# A nanobody on the helical face of a NifU domain

The surface this nanobody covers is mostly helical, with small and greasy side chains lying beside a few polar and charged ones. It belongs to a bacterial NIF system FeS cluster assembly NifU C-terminal domain-containing protein. Every structure and binding outcome here is a computed prediction, and none comes from an assay.

Target sequence: MELNQKVKKIIDGVRPAVQADGGDVELVDVNAQTGVVTVRLHGACVGCALADITVHAGLEQRLRKSIPEITAVKVTA

Starting nanobody: QVQLQESGGGLVQPGGSLRLSCAASGSDSDFFTMGWYRQAPGKQRELVAAILDNGNTYYADSVKGRFTISRDNAKNTVYLQMNSLKPEDTAVYYCTAADFEYLSHYWGQGTQVTVSS

Predicted structure:
Amino acid sequence: MELNQKVKKIIDGVRPAVQADGGDVELVDVNAQTGVVTVRLHGACVGCALADITVHAGLEQRLRKSIPEITAVKVTA
Amino acid sequence: QVQLQESGGGLVQPGGSLRLSCAASGSDSDFFTMGWYRQAPGKQRELVAAILDNGNTYYADSVKGRFTISRDNAKNTVYLQMNSLKPEDTAVYYCTAADFEYLSHYWGQGTQVTVSS
């Protein structure tokens, strides 16, 4: 399974919980050279600092645990 | 049923210190994120500080260098040490906690902090 597909599968797994909370997570980019995943947060989570911290850090920990090539998650506007 | 109970609020003079505590009960597991919000009269609620289960911390710019967040995972308790308090720190302080798996988010009832001569 290609790196993008592995990352997308994990992100899709967390989206139901984010969507139930009134937001969403969008996969923007997976850089295979650096291992950096870029996501965008949507909806009620935007501007909600604790929810943003929880989703960002939680997703990073899950991706890095599951996919050795991943080094970081960035959130873009 | 998860409950968050704040303590340690009160009245203090400018330059003084307070330590807030918040104990979580009714949860079978540790929270991924714990933290503090505050709301002053006529203002929107703002994040003051947050701490992850791994110890990483986040602070609002207005409190950096003066406030310190910590947690005791064995007690499911989060603390906020507030030093060099200013009148603009006057607010109701709310304990908050969240998990990542379900994004369940919990709030305490709040504790009043008043910084006044």
């Amino acid at each position: 399974m290609e790196l993008n597909q592995k990352v997308k599968k994990i992100i899709d797994g967390v989206r139901p919980a984010v969507q139930a909370d009134g937001g969403d997570v969008e996969l923007v980019d997976v850089n295979a050279q650096t291992g950096v995943v870029t996501v965008r947060l949507h909806g009620a989570c935007v501007g909600c600092a604790l929810a943003d911290i929880t989703v960002h850090a939680g997703l990073e920990q899950r991706l890095r645990k599951s996919i050795p090539e991943i080094t970081a998650v960035k959130v873009t506007a | 049923q998860v409950q968050l109970q704040e303590s340690g609020g009160g009245l203090v003079q400018p330059g003084g210190s307070l330590r807030l505590s918040c104990a979580a009960s009714g949860s079978d597991s540790d929270f991924f994120t714990m933290g503090w919000y505050r709301q002053a009269p006529g203002k929107q609620r703002e994040l003051v500080a947050a701490i992850l289960d791994n110890g990483n911390t986040y602070y609002a710019d207005s409190v950096k260098g003066r406030f310190t967040i910590s947690r005791d995972n064995a007690k499911n308790t989060v603390y906020l040490q507030m030093n060099s308090l200013k009148p603009e720190d006057t607010a109701v302080y709310y304990c908050t906690a969240a998990d990542f798996e379900y994004l369940s988010h919990y709030w305490g009832q709040g504790t009043q902090v008043t910084v006044s001569s």

Numbering runs sequentially along each chain, not by an antibody scheme. Each step makes substitutions in the binder and compares the variant with the reference, the best design so far.

At the start, the binder's T33, Y37, T96 and H105 gather around target L50. Binder F100 lies against target V14, T54, V55, G58, L59 and R62, and binder E101 forms a salt bridge with that arginine.

## CDR1, CDR2 and the central helix

Step 1. Are F to I at position 32, T to Q at 33 and T to M at 96 predicted to improve on the reference?

Result: No, they are a large setback. Binder F32 covered target T54, A57, G58 and Q61, both threonines touched target L50, and T33 hydrogen-bonded to target T54. The variant has no reliable pose. Longer side chains may crowd L50, though no substitution is tested alone.

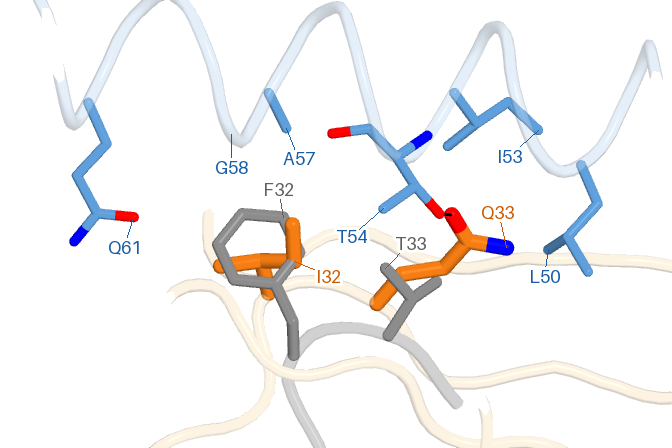
F to I at 32 and T to Q at 33 near target L50, T54 and Q61, with old side chains gray, new ones orange and target residues blue. In every panel, a dashed line is a polar contact in that particular model; a bond that most other predictions lack is treated as absent in the text.

Step 2. Is the binder improved by D to N at position 53 and N to R at 56?

Result: It appears so in the prediction, and this becomes the reference. Binder position 53 only grazes target Q61 before and after, while R56 brushes target E60, where the asparagine had no lasting contact. Removing a negative charge and adding a positive one near that glutamate may help.

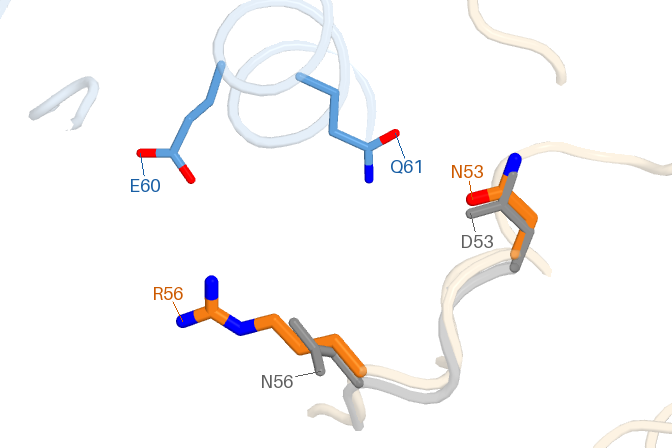
D to N at 53 and N to R at 56 beside target E60 and Q61.

Step 3. What consequence do L to V at position 52 and Y to R at 102 have?

Result: Predicted binding becomes stronger, and both are carried forward. Binder V52 rests on target A57 as the leucine did, and position 102 still just skims target A17. These contacts do not explain the gain.

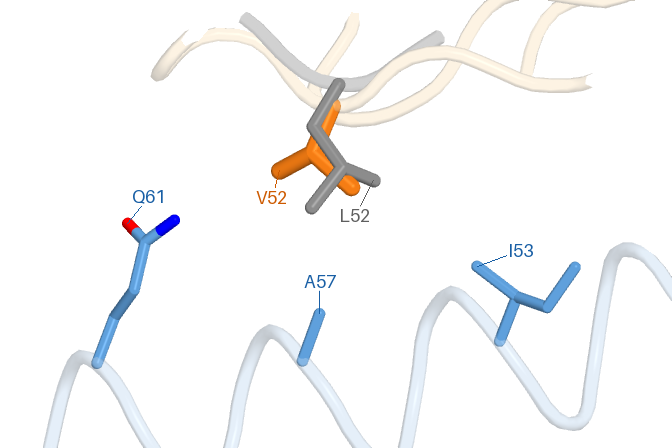
L to V at 52 with target I53, A57 and Q61.

Step 4. With N to W at position 53 and Y to H at 58, is binding tightened or loosened?

Result: Loosened, the model suggests. Binder W53 reaches target A57 and G58 and hydrogen-bonds to Q61, while H58 keeps the tyrosine's contact with target I53. However, binder F32 loses target T54 and binder L103 loses target V55. The bulky ring may win its contacts by displacing others.

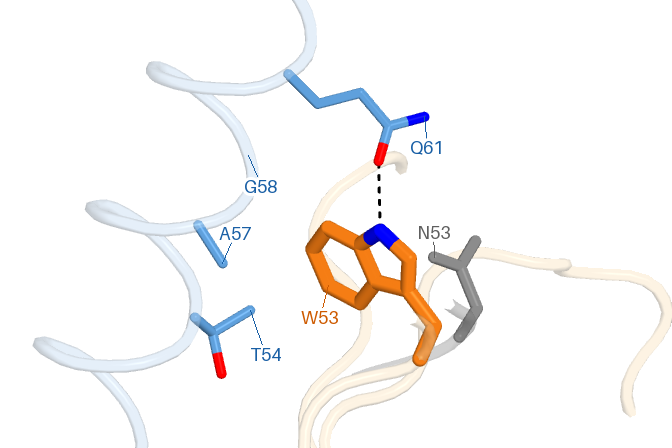
N to W at 53 with target A57, G58 and Q61.

Step 5. How do T to D at position 33 and E to Y at 101 change binding?

Result: They erode predicted binding severely, leaving no dependable pose. Binder T33 touched target L50 and bonded to T54, while binder E101 paired with target R62. Burying a carboxylate beside leucine could be costly, and tyrosine cannot form the salt bridge.

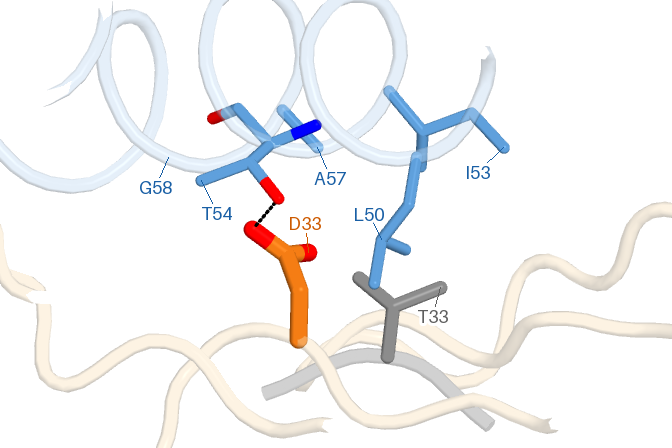
T to D at 33 among target L50, I53 and T54.

## CDR3 and its neighbors, from target L50 to R62

Step 6. Do Y to R at position 58, A to L at 98 and F to H at 100 strengthen or weaken the complex?

Result: They weaken it greatly in the prediction, and no clear pose emerges. Binder Y58 and F100 covered target I53 and the patch around V55, and both become more polar. Leucine also adds bulk where binder A98 sat just off target L50 and T54. Any of these could contribute.

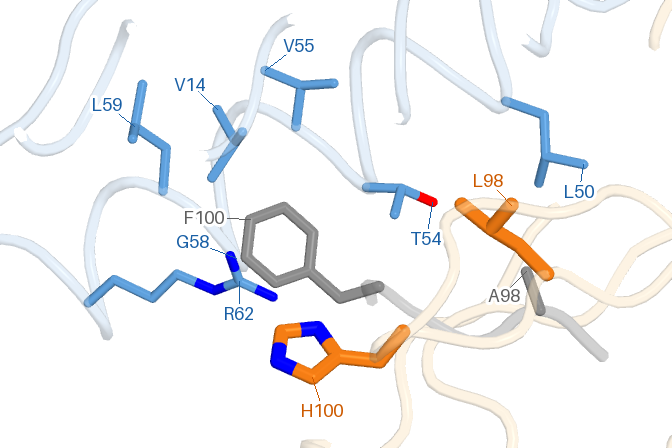
F to H at 100 and A to L at 98 with target L50, T54, V55 and R62.

Step 7. Is the variant with Y to W at position 58, F to E at 100 and L to M at 103 expected to beat the reference?

Result: No, it falls behind. Binder W58 still meets target I53, and E100 trades the ring's packing for a salt bridge with target R62. Binder M103 exchanges target V55 for A51, and binder residues 102 to 104 make polar links to target D21. These apparently fail to repay the lost nonpolar contact.

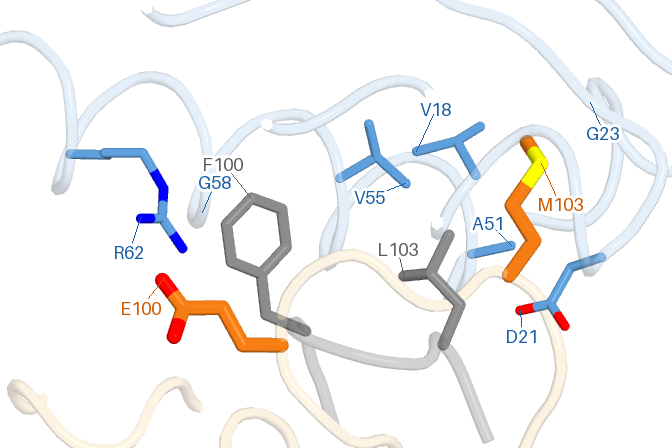
L to M at 103 and F to E at 100 near target D21, V55 and R62, with the old binder laid onto the new pose.

Step 8. Do A to V at position 50 and F to L at 100 improve the binder?

Result: It appears not; modelled binding worsens. Binder V50 presses on target L50 and I53, which alanine scarcely reached, but L100 lacks the ring's contacts with target V14 and T54. Other contacts shift, and binder V52 leaves target A57. Filling one gap may have unsettled its surroundings.

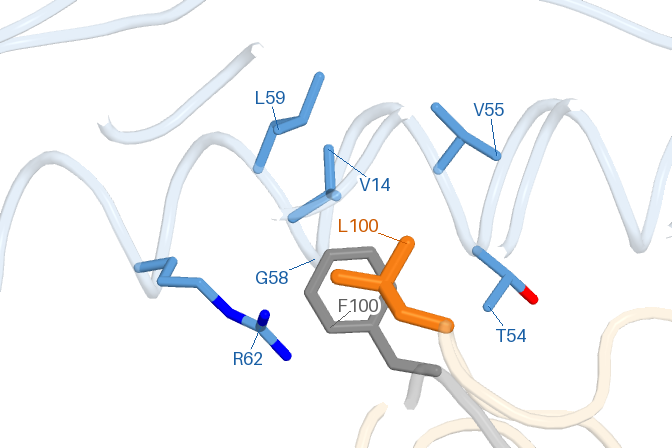
F to L at 100 with target V14, T54, V55 and R62.

Step 9. What follows from V to L at position 52 and N to D at 53?

Result: Predicted binding becomes much weaker. Binder V52 lay on target A57 and N53 grazed target Q61, but now no pose is trustworthy. Both substitutions restore starting residues, so their effect may depend on the arginines added since. The contacts offer no explanation.

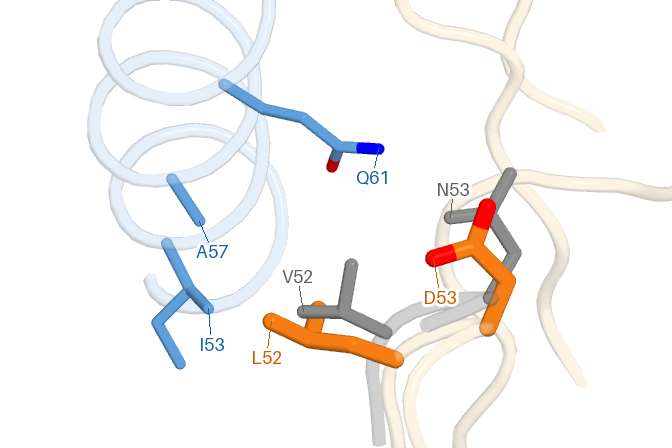
V to L at 52 and N to D at 53 near target A57 and Q61.

Step 10. Do A to P at position 50 and F to R at 100 tighten or loosen binding?

Result: They loosen it sharply, by the look of the prediction, with no settled pose. Proline could distort the binder strand facing target L50 and I53. Arginine puts a positive charge where the ring touched target R62, which may cause repulsion.

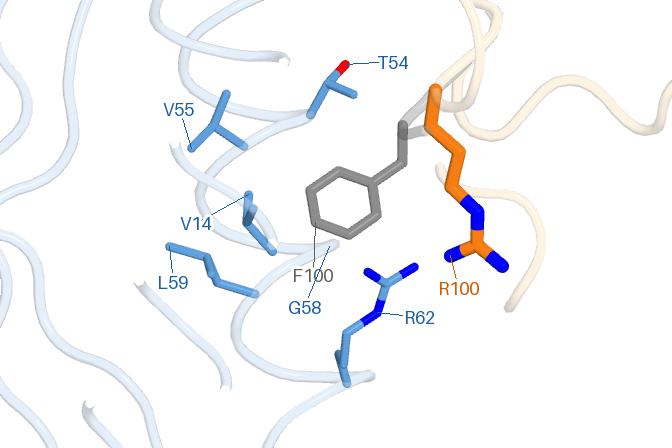
F to R at 100 near target V55 and R62, with the variant laid onto the earlier design's pose.

Step 11. What do T to Y at position 33 and D to F at 99 do to binding?

Result: They erode computed binding badly, and the binder finds no convincing placement. Binder T33 fitted against target L50 and T54, while D99 hardly touched T54. A third large loss involving position 33 suggests little room there for bulk or charge, though other substitutions accompany each.

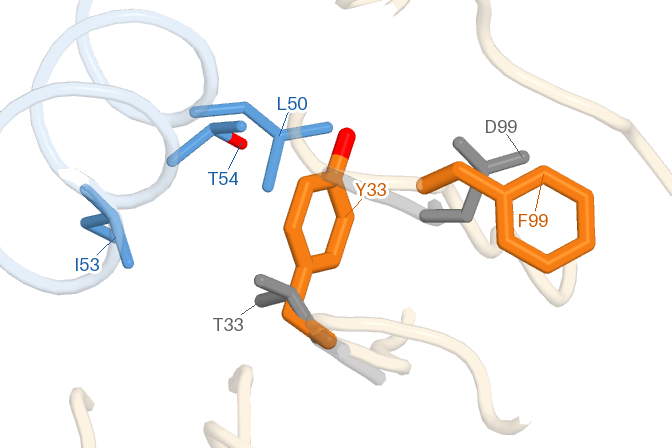
T to Y at 33 and D to F at 99 near target L50, I53 and T54.

Step 12. Is the complex strengthened or weakened by Y to H at position 58 and E to D at 101?

Result: Neither; the prediction is about level, and the reference stays. Binder H58 keeps target I53, and the shorter D101 still pairs with target R62. Histidine seems tolerable here, which points toward tryptophan as the problem in step 4.

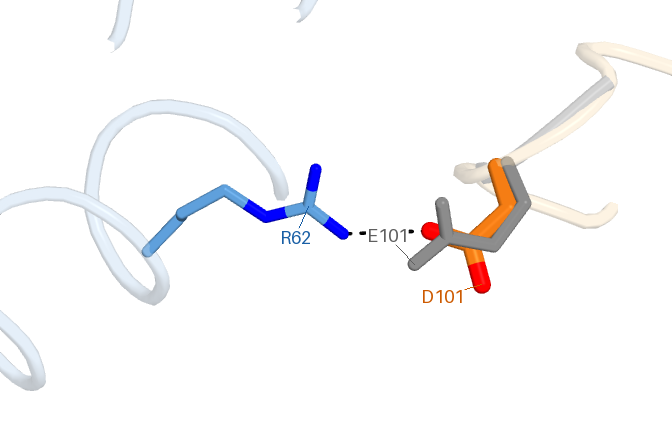
E to D at 101 beside target R62.

Step 13. Are F to L at position 32 and F to P at 100 predicted to be an improvement?

Result: No, the variant is roughly equal and is not kept. Binder L32 holds target T54 and A57 but releases G58 and Q61. Proline gives up the ring's packing, and the backbone at binder positions 100 and 101 hydrogen-bonds to target R62 in place of the salt bridge. CDR3 seems to have a second workable arrangement.

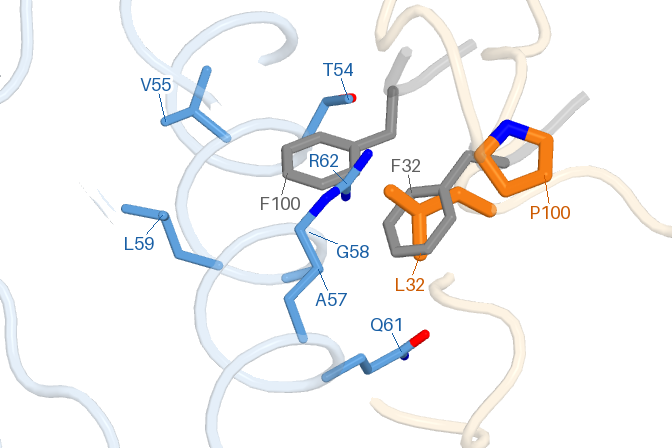
F to L at 32 and F to P at 100 with target T54, A57 and R62.

Step 14. Is the binder improved by N to H at position 54 and F to P at 100?

Result: It appears not; predicted binding worsens greatly. Binder H54 turns a faint contact with target Q61 into a hydrogen bond, but P100 now touches target T54 and G58 without bonding to R62. Binder F32, V52 and L103 each lose a contact. Proline's effect evidently depends on the accompanying substitution.

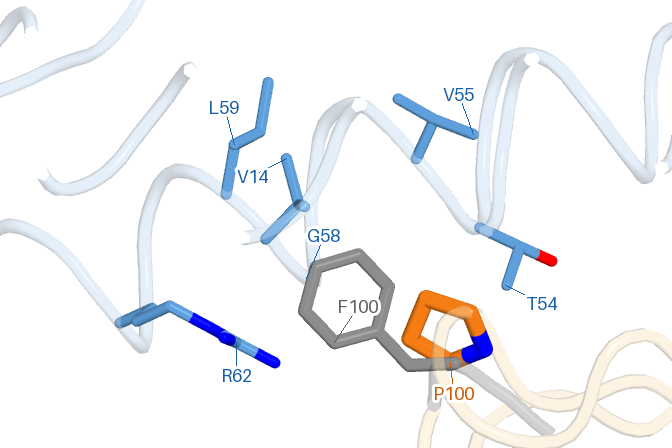
F to P at 100 with target T54, G58 and R62.

Step 15. What consequence do T to V at position 96 and A to F at 97 have?

Result: Modelled binding becomes far weaker, with no reliable pose. Binder T96 packed against target L50, and A97 lightly touched it. Valine matches threonine in size but lacks its hydroxyl, and phenylalanine is much larger than alanine, so lost polarity or crowding could be responsible.

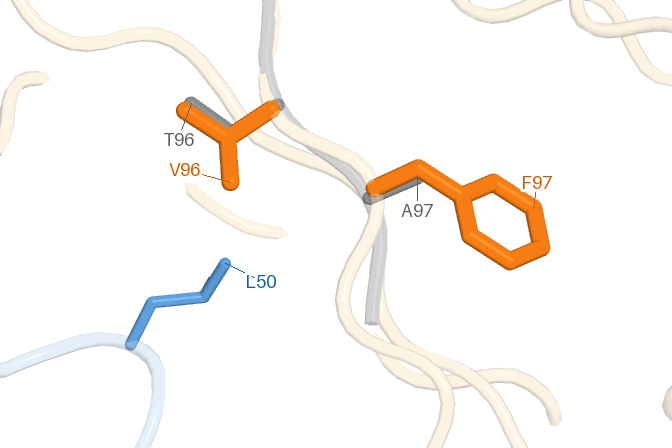
T to V at 96 and A to F at 97 near target L50, with the variant laid onto the earlier design's pose.

Step 16. With T to I at position 96, F to W at 100 and L to S at 103, is binding tightened or loosened?

Result: Markedly loosened, according to the model. Binder I96 keeps target L50, while W100 gains target L59 but loses V55 and R62. Binder S103 makes only glancing contacts where leucine packed against target V18, D21 and V55. Losing that greasy side chain plausibly contributes.

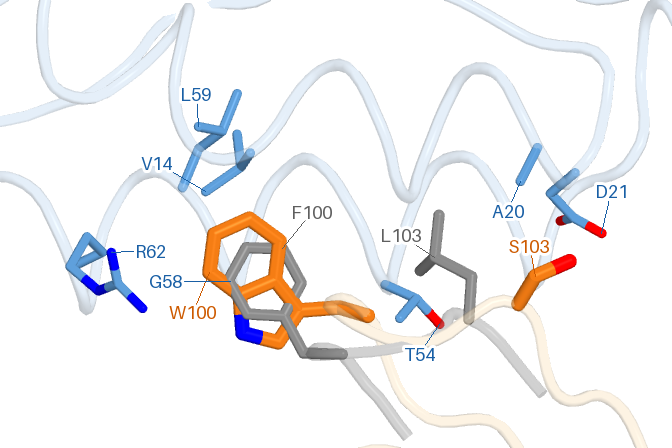
F to W at 100 and L to S at 103 with target V14, D21, L59 and R62.

Step 17. How do F to L at position 32, T to V at 33 and F to Y at 100 change binding?

Result: They boost predicted binding and are carried forward. Binder L32 keeps target T54 and A57. Binder V33, similar in shape to threonine, exchanges target L50 and a hydrogen bond for packing on I53 and T54.

Binder Y100 leaves the nonpolar patch to lie against target R62. As in step 13, the backbone at 100 and 101 bonds to that arginine and the salt bridge disappears. Binder L103 moves from target V18 and V55 to T54 and R62. Since step 13 also had L32 and only drew level, V33, Y100 or both probably supply the gain.

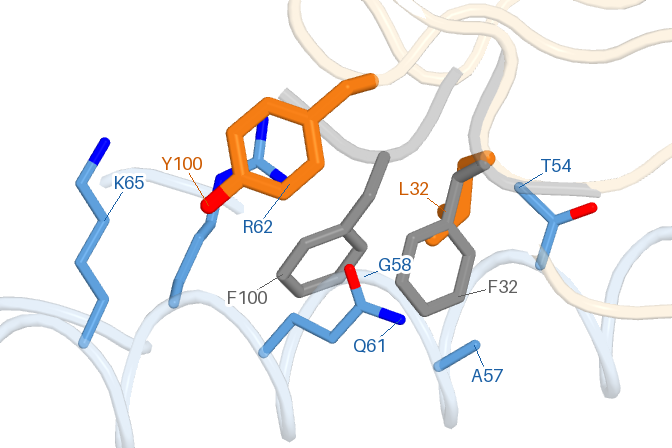
F to Y at 100 and F to L at 32 with target T54, A57 and R62, with the old binder laid onto the new pose.

## The whole interface

The design from step 17 is the best overall, predicted to bind far better than the start and with a confidently modelled interface. It carries L32, V33, V52, N53, R56, Y100 and R102.

Final nanobody: QVQLQESGGGLVQPGGSLRLSCAASGSDSDFLVMGWYRQAPGKQRELVAAIVNNGRTYYADSVKGRFTISRDNAKNTVYLQMNSLKPEDTAVYYCTAADYERLSHYWGQGTQVTVSS

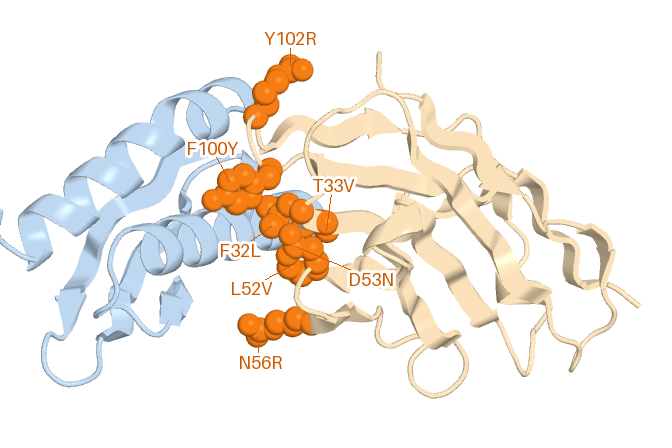
The final complex, with the target pale blue, the binder pale orange and side chains that differ from the start as orange spheres.

The predictions favor close, mostly nonpolar packing along the target helix from A49 to A57. Binder L47 covers target A49, and binder Y37, T96 and H105 surround L50. Compact L32, V33 and V52 share target I53, T54 and A57, helped by a ring at binder position 58 and a small alanine at 98.

Near target R62, they favor tyrosine at binder position 100, backbone hydrogen bonds from 100 and 101, and a greasy leucine at 103 that also reaches target V14. The salt bridge appears dispensable in this arrangement. Beside target E60 and Q61, they favor neutral N53, which ends up hydrogen-bonded to Q61, together with positive R56.

With the caution that substitutions always came in groups, the predictions argue against bulk or charge at binder position 33, larger residues at 96 to 99, charge at 100 and a small polar residue at 103. They also disfavor new contacts gained at the expense of existing packing on the helix.